# Side-chain replacements in a minibinder against a carboxymuconolactone decarboxylase-like protein

The target was a bacterial carboxymuconolactone decarboxylase-like domain-containing protein.

Target sequence: MDEKTKLLVCLGAATAANCIPCFEFYYGKAQAAGVASEDIQEVAEISYQIKNNVNMLMKNSIRNFTGQEGDACPLPSDKCNPKCGS

Starting binder sequence: SSSAELKKMIKNFEKSIKSAEKILKLLKEILKEEPDDPIIKFFVKEFEDLIKANKKALAILKAMLAAS

Structure prediction before any mutation:
């Protein structure tokens, strides 16, 4: 496996594991190897989405059981209108 | 509709599981090169657990769709 691919895989894995020291270590190596920041952002985003999928399903389940809709809006309350989640 | 929302969630989970399985395969290839690396072992375990959790959630979503 080539060096850039290994570093991208490790950066994604560090993201999914919530290991900031791991990410910083591999990020430094990736920069030295000429890995594009766009590729790092893409792998990190994919890994973050995988990590968050089950959390998002749990949030939806809580809303369904409690009858609360629109609680998934992360914005300040003045930007989280009741229509935000309908 | 809620059925359309369930279908969208199912497709998102299927795509994420596919991506996670590809990443896990690559992590296991790295581990073959460095079989005693504790960080790579940790990453493999994390992805195995993530895939298992995502597959369980996908099964629930498919059951909800079938019942809708």
């Amino acid at each position: 496996m080539d060096e850039k691919t290994k570093l991208l895989v490790c950066l994604g894995a560090a993201t999914a594991a919530n290991c900031i020291p791991c990410f910083e270590f591999y990020y430094g190596k990736a920069q030295a190897a000429g890995v594009a920041s766009e590729d790092i952002q893409e792998v990190a985003e994919i890994s973050y989405q995988i990590k968050n999928n089950v959390n998002m399903l749990m949030k939806n389940s809580i809303r369904n059981f409690t009858g609360q809709e629109g609680d998934a809006c992360p914005l300040p309350s003045d930007k989280c209108n009741p229509k935000c989640g309908s | 509709s809620s059925s359309a929302e369930l279908k969208k969630m199912i497709k998102n989970f299927e795509k994420s599981i596919k991506s996670a399985e590809k990443i896990l395969k690559l992590l296991k290839e790295i581990l073959k090169e460095e079989p005693d690396d504790p960080i790579i072992k940790f990453f493999v375990k994390e992805f195995e657990d993530l895939i298992k959790a995502n597959k369980k959630a996908l099964a629930i979503l498919k059951a909800m769709l079938a019942a809708s």

All structures and changes in binding described here were computed predictions, not laboratory measurements.

## A53T

With A53T, predicted binding to the target went up. Position 53, in the binder's second helix, only grazed target Val54 as either alanine or threonine, so the contacts did not explain the gain. This variant became the template, the best design so far and the basis for further replacements.

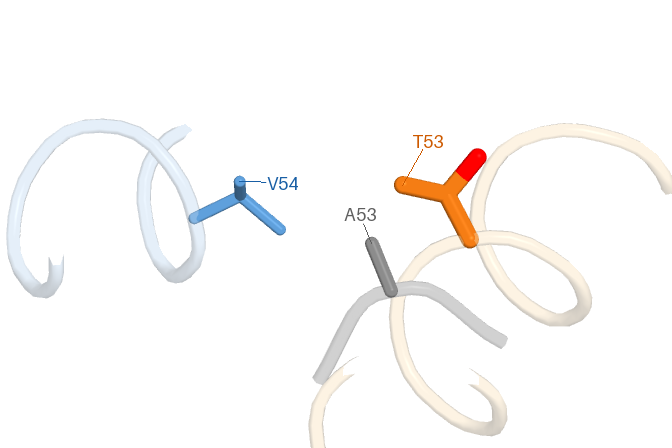
A53T beside target Val54, with the old side chain in gray, the new one in orange and the target in blue. Throughout, dashed lines are the polar contacts of just the one model drawn; some don't hold up in repeat predictions, and the text doesn't count them.

## E29V

The E29V variant was predicted to match the template and was not kept. Glutamate and valine both rested against target Met1 from the binder's first helix, suggesting that this contact did not need a negative charge.

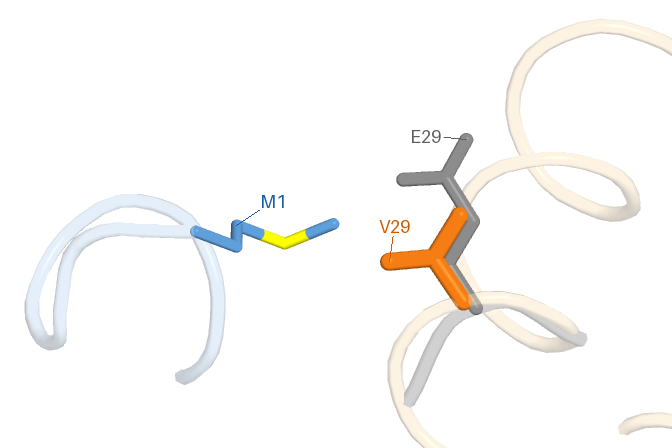
E29V beside target Met1.

## F13W

Modelled binding deteriorated after F13W, and Phe13 was retained. In the first helix, tryptophan kept the phenylalanine's contacts with target Asn53 and Val54 and also reached Leu57, but binder Phe43 lost touch with target Ala17. The larger ring may have gained its local contact at the expense of the fit elsewhere.

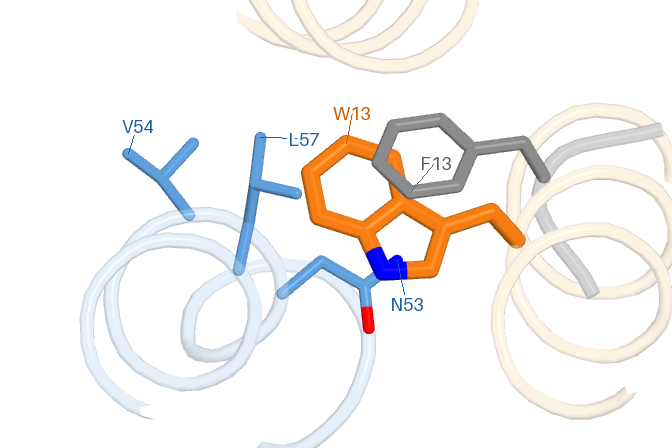
F13W with target Asn53, Val54 and Leu57.

## L27Y

Under L27Y, predicted affinity fell sharply, and the variant was dropped. Tyrosine lay against target Val9 and Ala13, as the first-helix leucine had. However, binder Phe13, Phe43 and Phe47 parted from target Val54, Ala17 and Ala13, respectively. A rigid ring with a polar tip probably fitted this small nonpolar patch poorly and disturbed the seating of both helices.

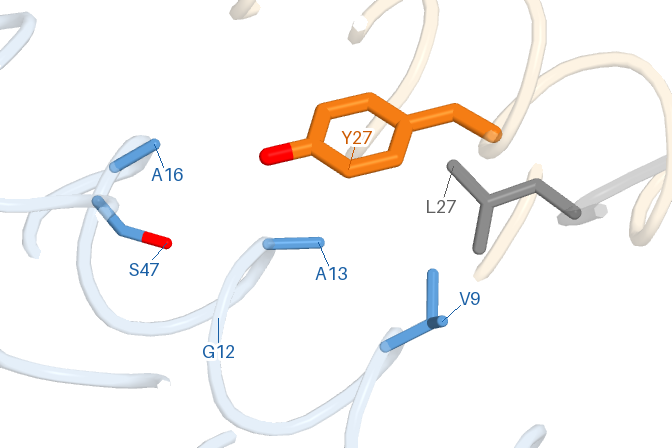
L27Y with target Val9, Gly12, Ala13, Ala16 and Ser47.

## F13L + E46M

When F13L + E46M was made, computed binding went down steeply, and neither replacement was kept. Binder Phe13 had leaned on target Asn53 and Val54, whereas leucine found no stable partner. On the second helix, methionine preserved the glutamate's contact with target Ala17.

Binder Ser19 gained target Ile50, but binder Leu50 left target Ile50 and Lys51, and binder Asn54 lost its hydrogen bond to target Asn53. Removing the aromatic ring was a plausible cause, although neither replacement was tested alone.

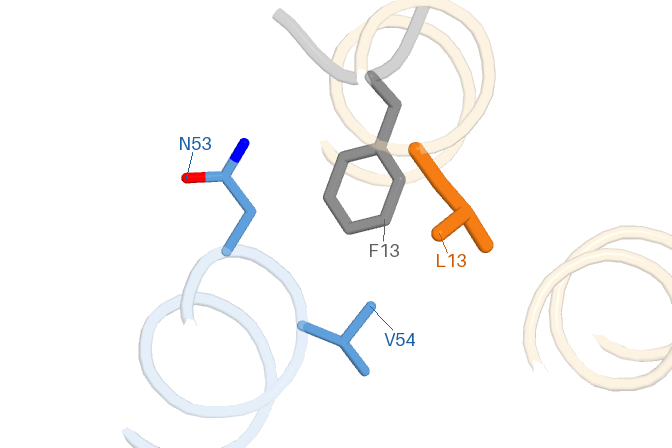
F13L with target Asn53 and Val54.

## M9R

With M9R, the design was expected to bind about as well as the template, which stayed unchanged. First-helix Met9 had packed against target Leu57, while arginine only brushed target Leu57 and Asn60. The methionine's hydrophobic contact therefore seemed dispensable.

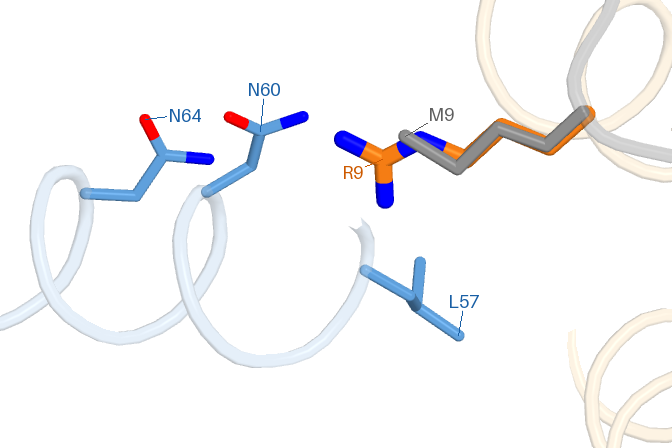
M9R with target Leu57, Asn60 and Asn64.

## A20W

Predicted binding deteriorated greatly after A20W, so the alanine stayed. Both side chains met target Ile50 from the first helix. With tryptophan, binder Phe13 lost its packing and Ser16 its hydrogen bond with target Asn53, and binder Leu50 came away from target Ile50.

New contacts, from binder Asn12 to target Leu57 and from binder Ile39 and Phe42 to target Cys22, did not compensate. The bulky indole probably shifted the binder where a methyl group had allowed a close approach.

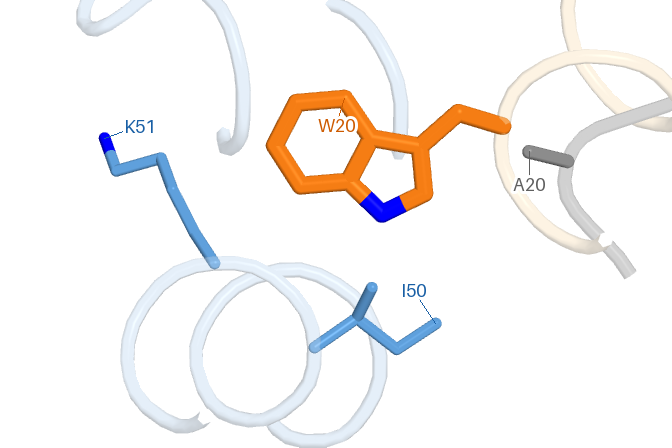
A20W with target Ile50 and Lys51.

## A57G

Under A57G, predicted affinity went up, and the template now carried A53T + A57G. The second-helix alanine had lightly touched target Val54, and glycine lightly touched target Leu57 instead. Binder Asn54 gained a hydrogen bond to the backbone of target Ile50, while binder Met9 and Leu61 left target Leu57 and binder Phe13 left target Val54.

Glycine usually destabilizes a helix, but here losing the methyl group may have let the binder settle into a position that allowed the new hydrogen bond.

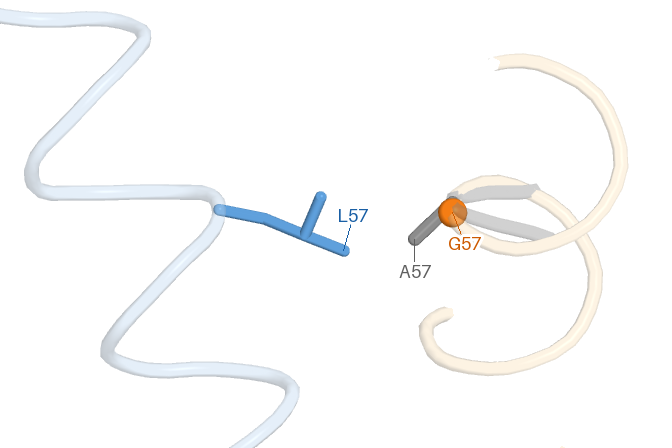
A57G near target Leu57, with the old binder laid onto the new pose.

## A20M

With A20M, modelled binding went down markedly, and the variant was discarded. Methionine still contacted target Ile50, but binder Ser16 and Leu50 no longer packed against that residue, and Leu50 also lost target Lys51. Binder Ile39 picked up target Phe25, and binder Phe42 picked up target Cys19 and Cys22. The resemblance to A20W suggested that even a flexible side chain took too much room here.

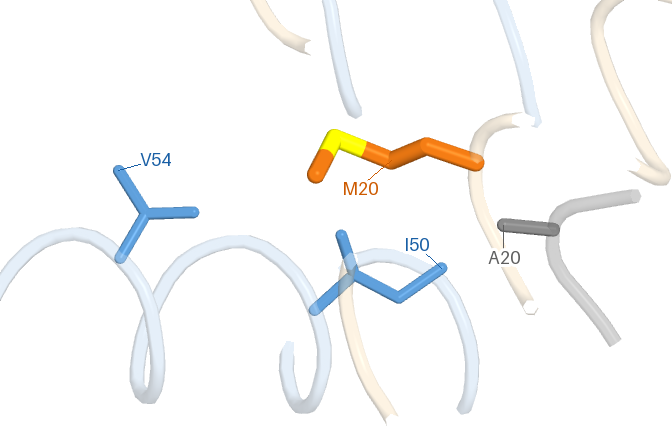
A20M with target Ile50 and Val54.

## I30M + M64F

The I30M + M64F variant was computed to equal the template as a binder and was not adopted. First-helix Met30 kept the isoleucine's contacts with target Met1, Lys6 and Val9 and added Cys10. Second-helix Phe64 reached target Pro74, where methionine had had no lasting partner, and binder Glu29 lost target Met1. The added hydrophobic contacts brought no net benefit, though opposing effects could have cancelled.

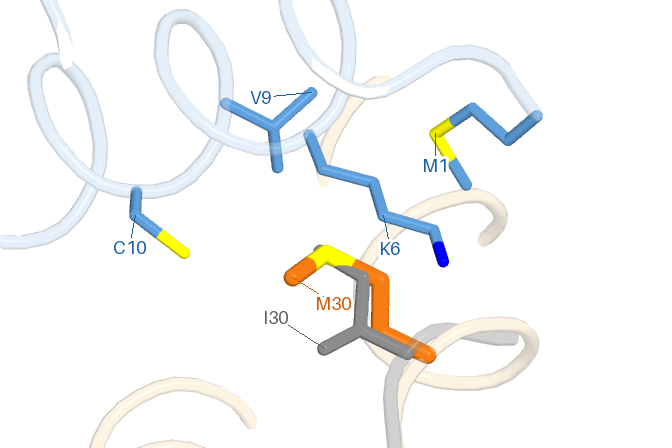
I30M with target Met1, Lys6, Val9 and Cys10.

## L26A

Predicted binding remained comparable after L26A, and the template was left as it was. Alanine still reached target Met1 and Val9 from the first helix, so the rest of the leucine side chain appeared to contribute little.

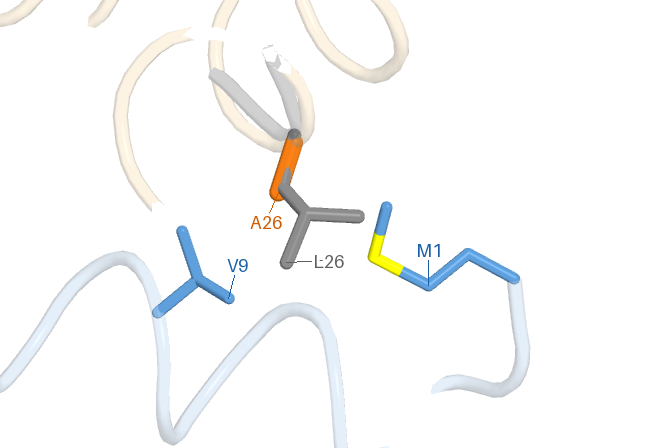
L26A with target Met1 and Val9.

## S16A + A20I

Under S16A + A20I, expected affinity went down, and the pair was set aside. First-helix Ser16 had packed against target Ile50 and hydrogen-bonded to target Asn53, whereas alanine, lacking the hydroxyl, only skimmed them. Binder Ile20 stayed on target Ile50.

Binder Asn12 gained a backbone hydrogen bond with target Asn53, but binder Asn54 lost its bonds to that residue and to the target Ile50 backbone. Crowding at position 20 would fit the earlier variants, although its effect could not be separated from the loss of the serine.

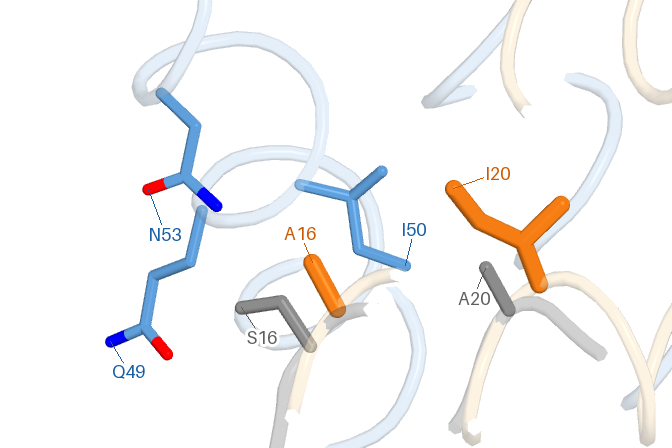
S16A + A20I with target Gln49, Ile50 and Asn53.

## L6E

When L6E was made, predicted binding went down, so the leucine was retained. Early in the first helix, Leu6 had made no persistent target contact, and glutamate scarcely reached target Asn64. Binder Met9 took over from Phe13 against target Leu57. These small shifts did not clearly explain the loss.

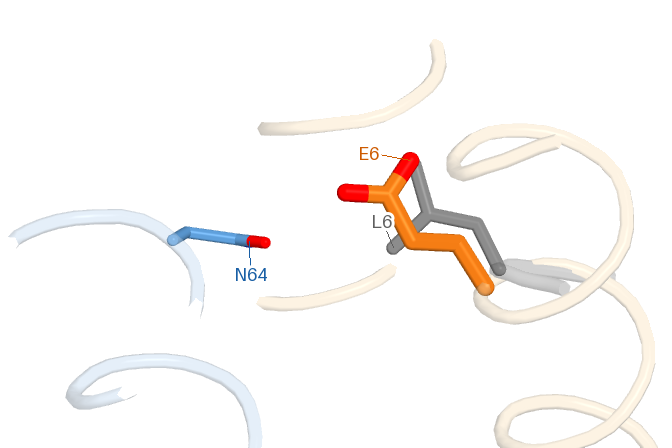
L6E near target Asn64, with the old binder laid onto the new pose.

## F43L

Against F43L, the template was predicted to be by far the better binder and was kept. Second-helix Phe43 had nestled among target Cys10, Ala13, Ala14, Cys22 and Tyr26, and leucine failed to reach Cys10 and Tyr26. Binder Ile39 gained target Phe25 and binder Phe42 gained target Cys19 and Cys22, as with A20M. The broad aromatic ring probably filled this hydrophobic pocket in a way that leucine could not.

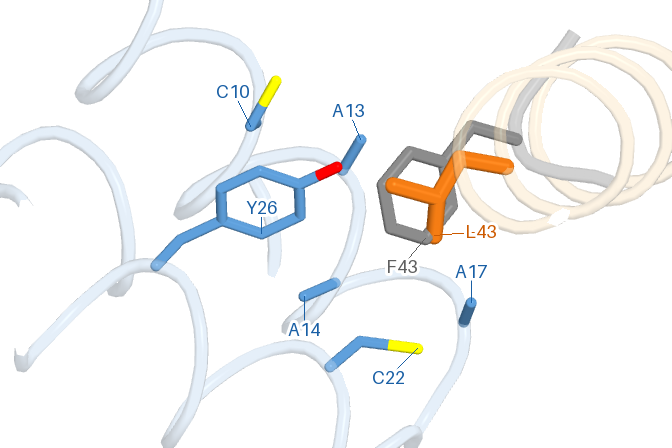
F43L with target Cys10, Ala13, Ala14, Ala17, Cys22 and Tyr26.

## S2Y

Modelled binding remained comparable after S2Y, which was not carried forward. Neither serine nor tyrosine engaged the target steadily from the binder's N-terminal loop, consistent with a position outside the interface.

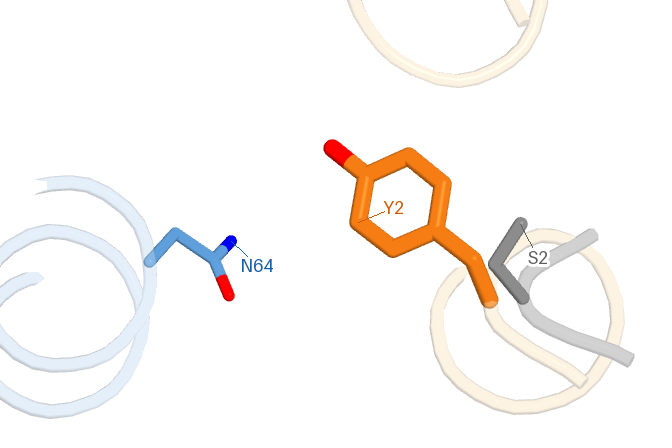
S2Y and target Asn64, with the old binder laid onto the new pose.

## I30F + I39A

Under I30F + I39A, predicted affinity held steady, and the template was unchanged. Binder Phe30 kept target Met1 and Lys6 but traded Val9 for Cys10. On the second helix, shortening Ile39 to alanine left only a glancing contact with target Tyr26.

Binder Ser19 and Ile23 gained target Ile46, and binder Leu26 gained target Thr5. Meanwhile, binder Ser16, Glu29 and Glu46 stopped packing against target Ile50, Met1 and Ala17, respectively. Gains and losses may have balanced.

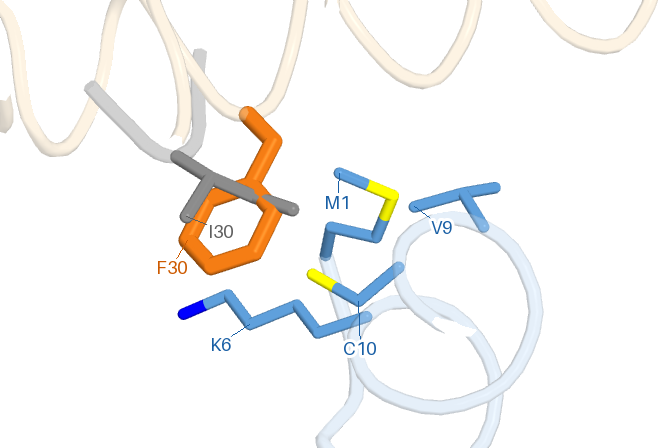
I30F with target Met1, Lys6, Val9 and Cys10.

## S16L + L26F

With S16L + L26F, computed binding stayed put, and neither replacement was adopted. Binder Leu16 lay against target Gln49 and Ile50 without the serine's hydrogen bond to target Asn53, while binder Phe26 kept the leucine's partners, target Met1 and Val9. Binder Leu50 gained target Val54, but binder Phe13 lost target Leu57 and binder Glu46 lost target Ala17. Nonpolar packing may have made up for the missing hydrogen bond.

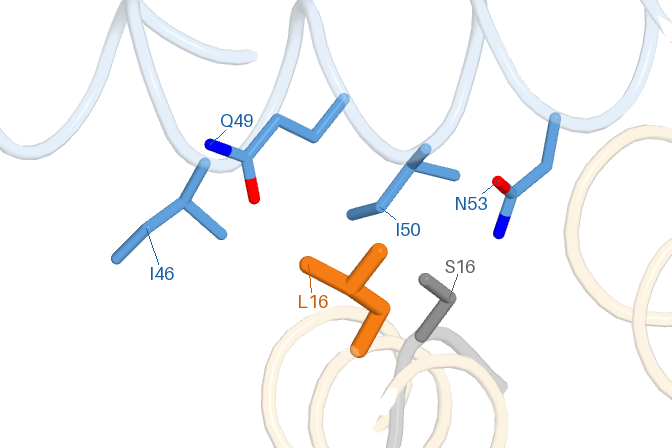
S16L with target Ile46, Gln49, Ile50 and Asn53.

## S19K + L26A

The S19K + L26A variant was predicted to outperform the template and took its place. First-helix Ser19 had only grazed target Ile46 and Ile50, whereas lysine packed against Ile46, presumably through its long hydrocarbon stem. Binder Ala26 kept target Met1 and Val9. Binder Ile23, Leu50 and Asn54 gained packing with target Ile46, Ala16 and Ile50, respectively, while binder Ile39 left target Tyr26.

Because L26A alone had been neutral on the same template, the gain probably came from S19K, either by itself or together with the smaller residue at position 26.

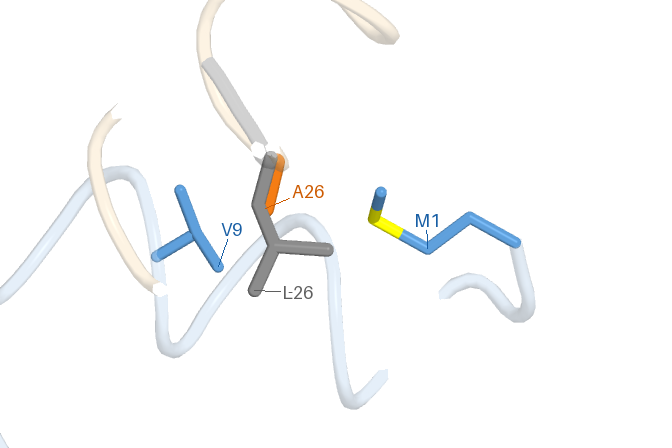
L26A, from the S19K + L26A variant, with target Met1 and Val9.

## S19K + L26A + A53T + A57G

The best design overall carried these four replacements. It was predicted to bind far better than the starting binder, and its interface was modelled with confidence.

Final binder sequence: SSSAELKKMIKNFEKSIKKAEKILKALKEILKEEPDDPIIKFFVKEFEDLIKTNKKGLAILKAMLAAS

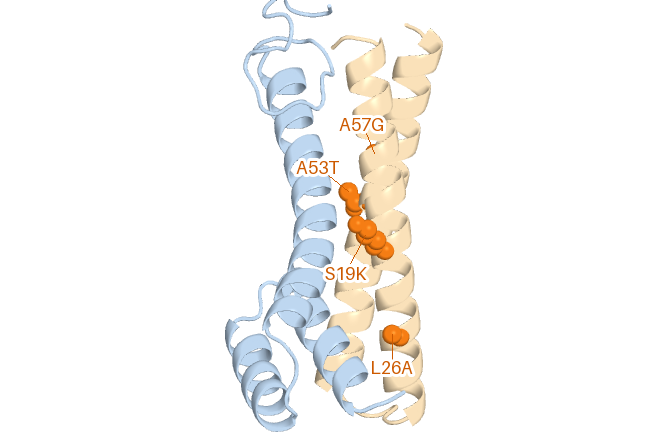
The whole final complex, with the target in pale blue, the binder in pale orange and side chains that differ from the start as orange spheres.

## What the predictions favored

The predictions favored closely fitted hydrophobic side chains against the target's small helical residues. Binder Phe43 filled the site between target Cys10 and Tyr26, Leu27 covered target Val9 and Ala13, and Phe47 and Leu50 bridged target Ala16 and Ile50. Phenylalanine was also the best residue tried at binder position 13, beside target Asn53 and Leu57.

Along the target helix from Ile46 to Leu57, the models preferred very small residues at binder positions 20 and 57, threonine at 53 and, alongside Ala26, lysine at 19. Binder Asn54 supplied hydrogen bonds to target Asn53 and the Ile50 backbone, and binder Glu33 formed a salt bridge with target Lys6, though neither position was varied.

The replacements to avoid, by these predictions, were added bulk at binder position 20, tyrosine at 27, leucine at 43, tryptophan at 13 and glutamate at 6. Binder positions 2, 9, 26, 29, 30, 39 and 64 tolerated the replacements tried, some only tested in pairs. New contacts did not rescue variants that lost the close fit around target Ala13 or Ile50.